# Designing a minibinder against a DUF637 protein

The surface this binder covers is mostly helical and rich in isoleucine, leucine, valine and phenylalanine, with serines and a lysine set among them. It belongs to a DUF637 domain-containing protein from Erwinia mallotivora, and the sequence used here may be just one domain of that protein.

Target: MRELNSMEIAEVSGAGVIATLTSGIGSTLGGLADSVASIFGLTTTFSSAAKTLGNGIGQVIELNFTEGKSNISSGISGLIAAVTSIFSTTTDSSSS

The starting design is a 65-residue minibinder with two helices: SPKDMAKAFKIKLAKLVVKTADDVALTFYNVAEQLGPDTPVGKKYIKVANDVIDDGNQKAAAILN

Every structure and every verdict on binding here comes from computation, not from experiment. Each variant makes one or two replacements in the binder and is compared with the best design so far.

1. Problem: What does Y45->W do in the binder's second helix? Solution: The variant ranks worse. Y45 packs against the target's V60, L63 and F65 and hydrogen-bonds to the backbone of V60. Tryptophan keeps that packing and also reaches the target's L21 and I61, but the hydrogen bond disappears. The tyrosine hydroxyl seems worth more than the extra surface, and Y45 stays.

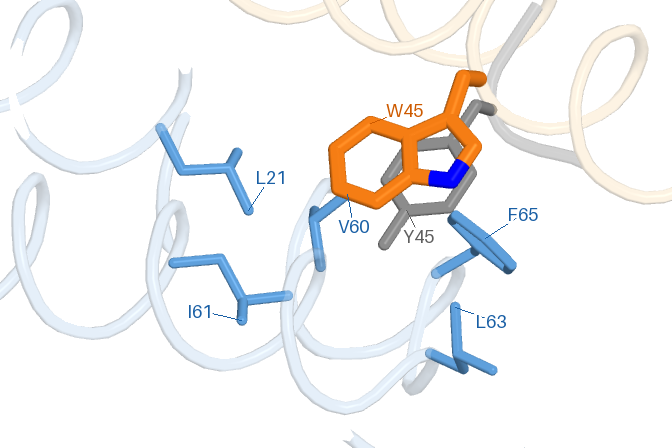
Y45->W beside the target's L21, V60, I61, L63 and F65, with the old side chain gray, the new one orange and target residues blue. Only one of the repeated predictions is pictured each time, with dashes for its possible hydrogen bonds; the discussion ignores those that don't recur across predictions.

2. Problem: How do V41->H and K59->N fare together in the second helix? Solution: Computed binding goes down sharply, and the binder can no longer be placed with confidence. V41 only grazes the target's L63, whereas K59 hydrogen-bonds to the target's S73 and S77 and lies against I80. Losing the lysine is the likelier cause, though this pair cannot separate the two effects.

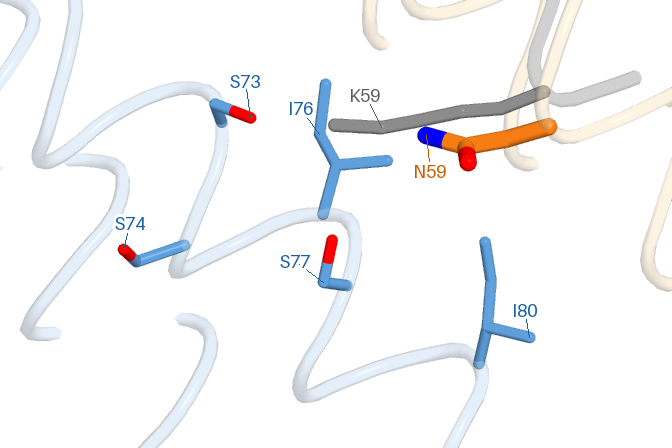
K59->N with the target's S73, S74, I76, S77 and I80.

3. Problem: What about K59->S alone? Solution: This ranks far worse, again without a reliable model of the complex, so changing this position is enough to do the damage. Lysine offers a long hydrocarbon stem to the target's I80 and an amino group to its serines. Serine and asparagine are probably too short to do both jobs.

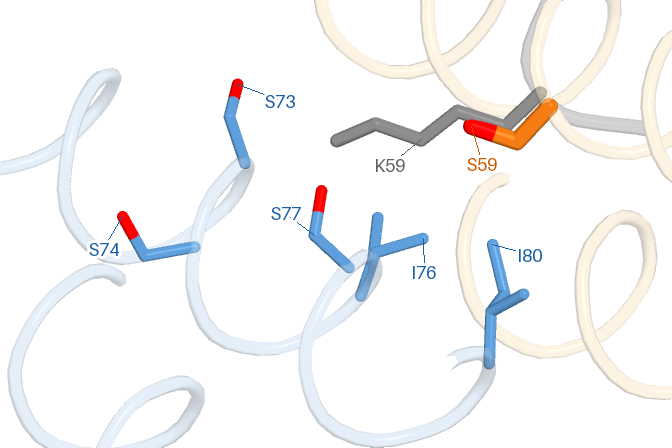
K59->S with the target's S73, S74, I76, S77 and I80.

4. Problem: Does K47->M, also in the second helix, make a difference? Solution: Predicted affinity holds level. Neither lysine nor methionine makes lasting contact with the target, so the added hydrophobic surface presumably has no partner. The starting design remains the best design so far.

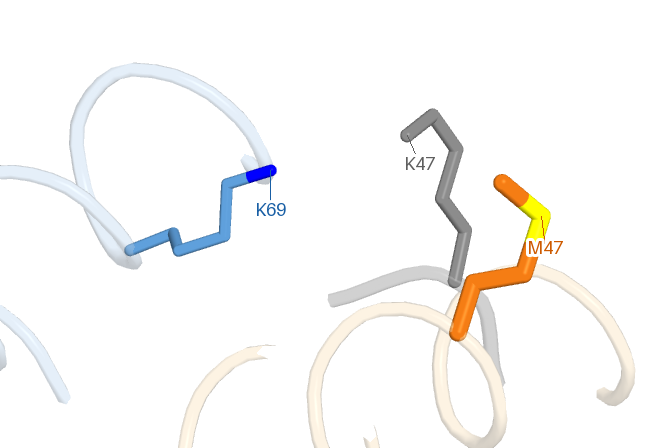
K47->M and the target's K69.

5. Problem: What follows from F9->E, early in the first helix? Solution: The modelled interface improves. F9 rests on the target's F40, V83 and F87, while glutamate keeps only F87. The binder's M5 also takes over from its A6 in touching F87. The tip of the binder may settle more comfortably without the ring, but the contacts do not really explain the gain. E9 is carried forward.

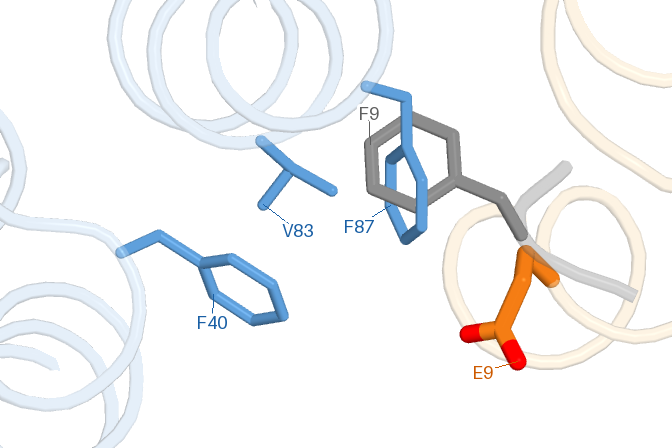
F9->E with the target's F40, V83 and F87.

6. Problem: How does F28->I combine with D55->E, one in each helix? Solution: The ranking hardly moves. F28 covers the target's I57, V60 and I72, and the smaller isoleucine retains only V60. E55 preserves aspartate's hydrogen bond to the target's S73. The binder's K59 loses its bond to the S73 backbone, while its V31 and V48 pick up the target's I61 and K69, respectively. Gains and losses may cancel, and neither replacement is kept.

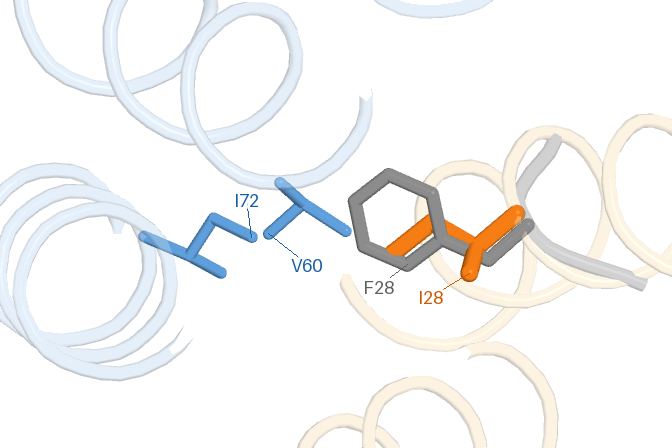
F28->I with the target's V60 and I72, the old binder laid onto the new pose.

7. Problem: What is the effect of T27->S in the first helix? Solution: Computed binding is essentially unchanged. Threonine only brushes the target's L21 and I25, and serine is just as loosely engaged with these and the target's T20 and G24. The methyl group apparently contributes little, and T27 stays.

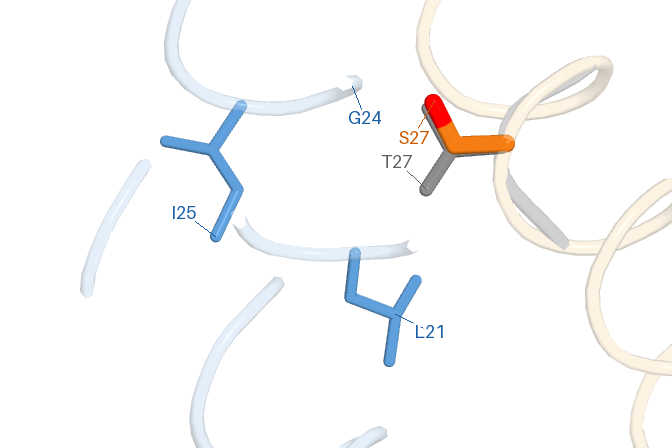
T27->S with the target's L21, G24 and I25, the old binder laid onto the new pose.

8. Problem: Next door, what does F28->H do? Solution: Predicted affinity falls. Histidine still meets the target's I57 and V60 but misses I72. The binder also shifts, so that its L16 leaves the target's L32 and its V17 leaves I76, while its T20 finds L79. A smaller, polar ring is likely a poor match for this hydrocarbon patch.

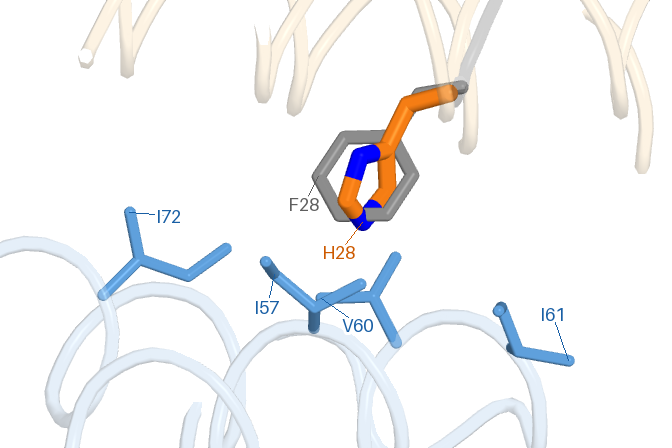
F28->H with the target's I57, V60, I61 and I72.

9. Problem: How does the second helix respond to V52->F? Solution: The modelled interface deteriorates badly. Valine sits on the target's I72, and phenylalanine spreads onto K69 and S73 as well. Meanwhile the binder's V17 loses the target's I76, its V24 loses I57, and its K59 loses the backbone bond to S73. The ring seems to wedge the partners apart.

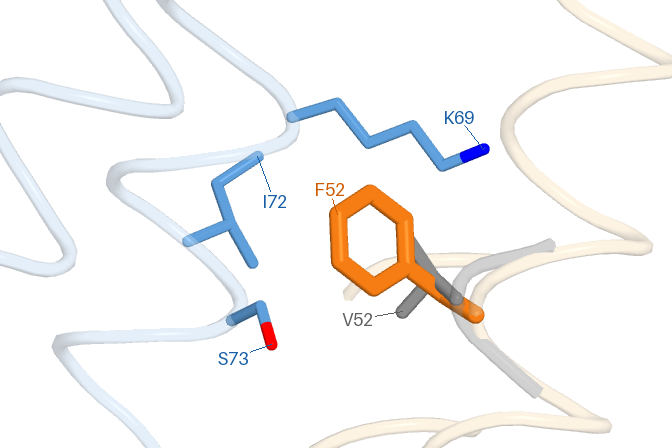
V52->F with the target's K69, I72 and S73, the old binder laid onto the new pose.

10. Problem: Where does V24->I, in the first helix, leave the design? Solution: It ranks about the same. Isoleucine maintains valine's packing on the target's I57 and I72 and adds T28. There appears to be room for one more carbon but no clear reward, so V24 stays.

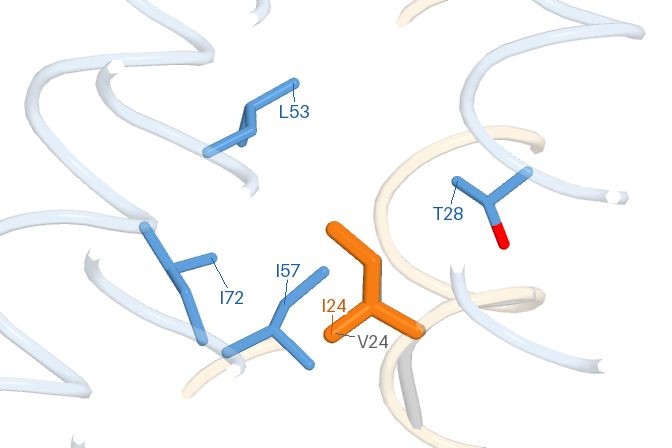
V24->I with the target's T28, L53, I57 and I72, the old binder laid onto the new pose.

11. Problem: What happens with D55->S? Solution: Computed binding goes down. Aspartate lies against the target's S73 and hydrogen-bonds to it, while serine scarcely reaches it. The binder's K59 also loses its bond to the S73 backbone. That bond was lost without an overall penalty in the variant containing E55, which suggests that position 55's own hold on S73 is what matters here.

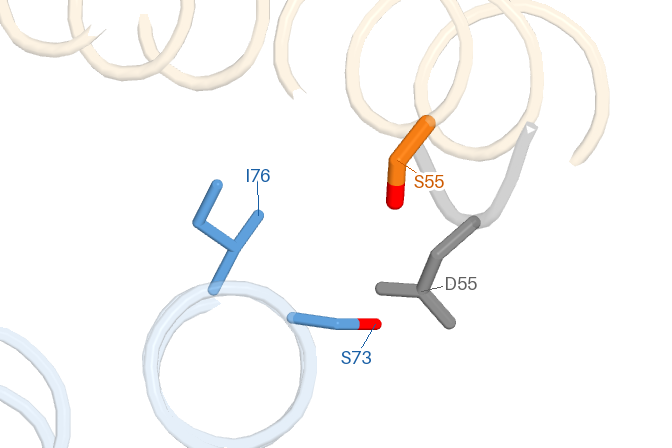
D55->S with the target's S73 and I76.

12. Problem: What does F28->W bring? Solution: The variant ranks far worse. Tryptophan touches the target's I57, V60 and I72, as phenylalanine does, and adds I61, so missing contacts cannot account for the drop. Its larger ring may be awkward to fit. Together with the histidine result, this suggests a site that is sensitive to both size and polarity.

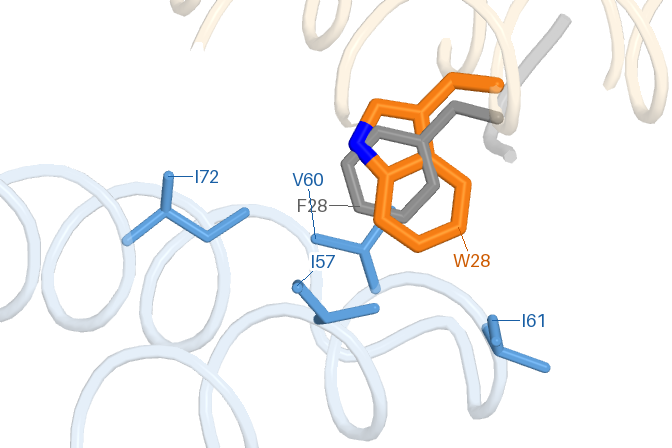
F28->W with the target's I57, V60, I61 and I72.

13. Problem: Does V17->I change anything in the first helix? Solution: Predicted affinity stays much as it was. Valine packs against the target's I76 and I80, and isoleucine extends this to L79. Either branched side chain seems to suit this nonpolar stretch, and V17 is retained.

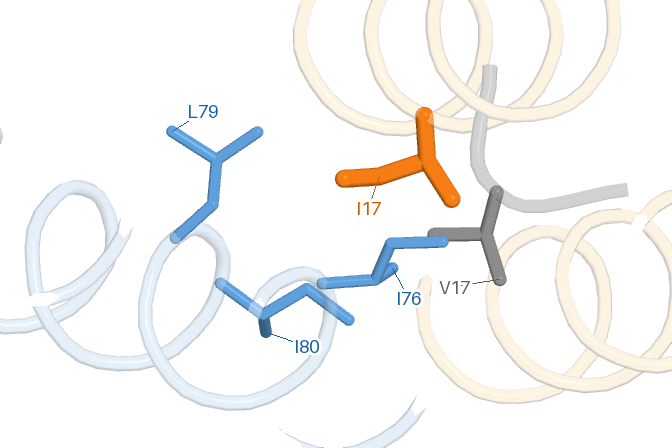
V17->I with the target's I76, L79 and I80.

14. Problem: What comes of pairing V24->Y with V52->Y? Solution: Computed binding goes down steeply, and no trustworthy pose emerges. Both valines pack on the target's I72, with V24 also meeting I57. Two tyrosines probably overcrowd this shared spot. That fits the result for phenylalanine at 52, though the separate cost of Y24 is unknown.

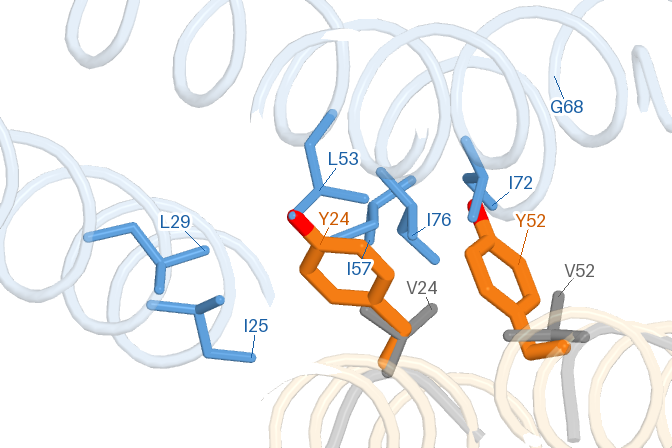
V24->Y and V52->Y laid onto the earlier design's pose, with target residues including L53, I57, I72 and I76.

15. Problem: How do D4->L, in the opening loop, and T27->I perform together? Solution: Predicted affinity rises. Position 4 stays peripheral, trading a faint touch on the target's S88 for one on F87. I27 packs on the target's G24, I25 and I57, in a region threonine only skimmed, and the binder's Q34 gains packing on the target's V17. Filling that space is a plausible explanation, but neither replacement is tested alone. Both are carried forward.

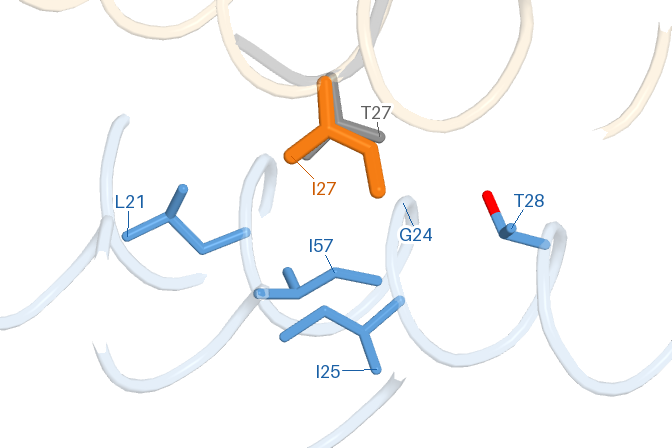
T27->I with the target's L21, G24, I25, T28 and I57, the old binder laid onto the new pose.

16. Problem: What does K44->M do in the second helix? Solution: The variant ranks better. Both side chains lie on the target's F65, but methionine does so without a charge, which probably suits the aromatic ring. The pose also shifts, and the binder's K12, L13 and V17 lose the target's I39, F40 and I76, respectively, so the cause may not be purely local. M44 joins the best design so far.

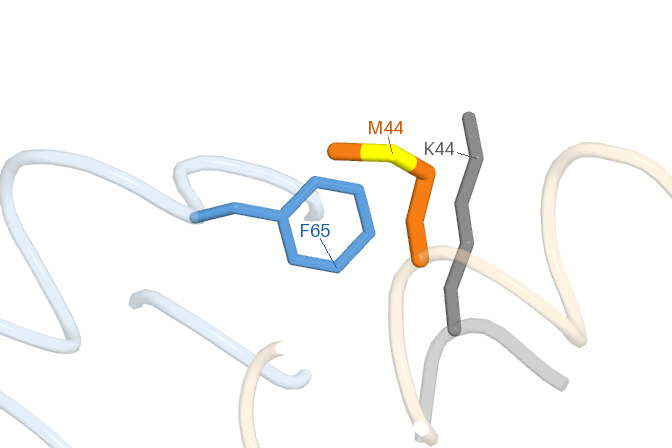
K44->M and the target's F65.

17. Problem: At the same position, how does M44->W compare? Solution: Computed binding is little changed. Tryptophan rests on the target's F65 just as methionine does and finds no new partner. An uncharged, largely nonpolar side chain seems sufficient here, with nothing gained from bulk. M44 stays.

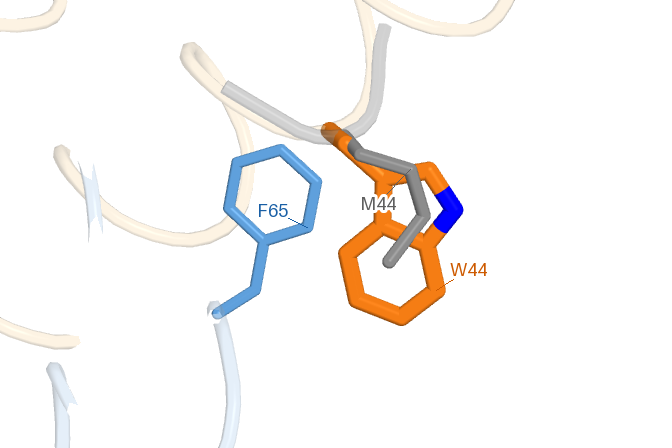
M44->W and the target's F65.

18. Problem: Back in the first helix, what is the result of L16->M? Solution: The modelled interface is neither better nor worse. Although L16 touched the target in the starting design, it now has no consistent partner. Methionine just grazes the target's L79 and V83, and the binder's V48 gains contact with K69. These changes appear too minor to matter, and L16 stays.

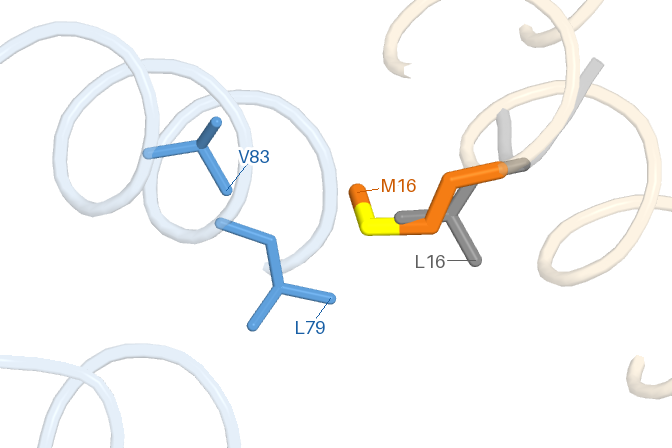
L16->M with the target's L79 and V83.

19. Problem: What do L16->F and V52->I achieve together? Solution: The pair ranks about level with the best design so far. F16 reaches the target's L79, and I52 packs on I72 as valine does. The binder's D55 loses its packing against the target's S73. Position 52 seems to accept a modest aliphatic extension more readily than a ring, but neither replacement is adopted.

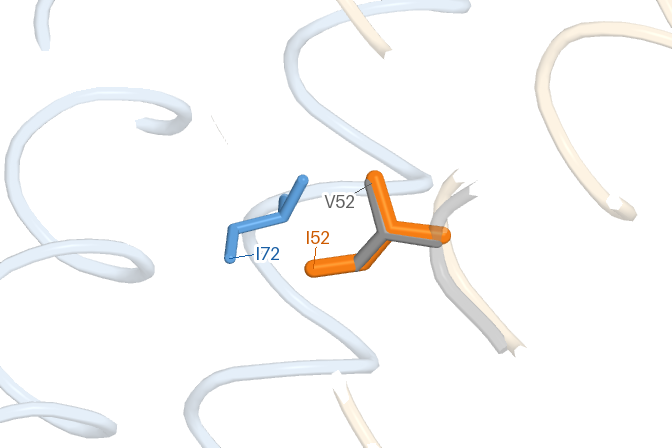
V52->I and the target's I72.

The best design overall comes from variant 16 and carries D4->L, F9->E, T27->I and K44->M. It ranks far better than the start, and its interface is predicted with confidence.

Final design: SPKLMAKAEKIKLAKLVVKTADDVALIFYNVAEQLGPDTPVGKMYIKVANDVIDDGNQKAAAILN

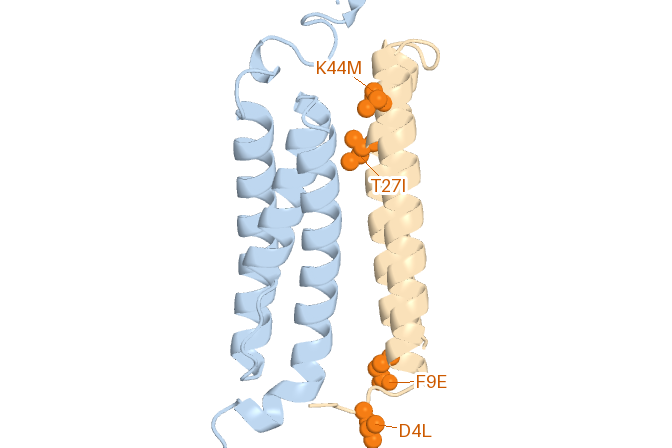
The whole final complex, with the target pale blue, the binder pale orange and the side chains that differ from the start as orange spheres.

What does this target want from a binder? The predictions favor a closely fitted hydrophobic center, with phenylalanine at binder position 28 on the target's I57, V60 and I72, and compact branched side chains at 24 and 52 on I72. The binder's L13, V17 and I63 continue this packing along the target's V83 and I80.

Around that center, they favor polar groups with the right reach: tyrosine at 45 for the backbone of the target's V60 and I61, an acidic side chain at 55 for S73, and lysine at 59 for S73 and S77. The binder's D51 forms a salt bridge with the target's K69, though no variant tests it.

Toward the edges, the models prefer methionine or tryptophan to lysine at 44, against the target's F65, and glutamate to phenylalanine at 9, beside F87. Leucine at 4 and isoleucine at 27 are favored only as a pair, and neither is a steady contact in the final model.

The predictions argue against aromatic rings at 52, histidine or tryptophan at 28, tryptophan at 45, and shorter side chains at 55 or 59. Touching more of the target is not enough, since several larger side chains do so while computed binding goes down.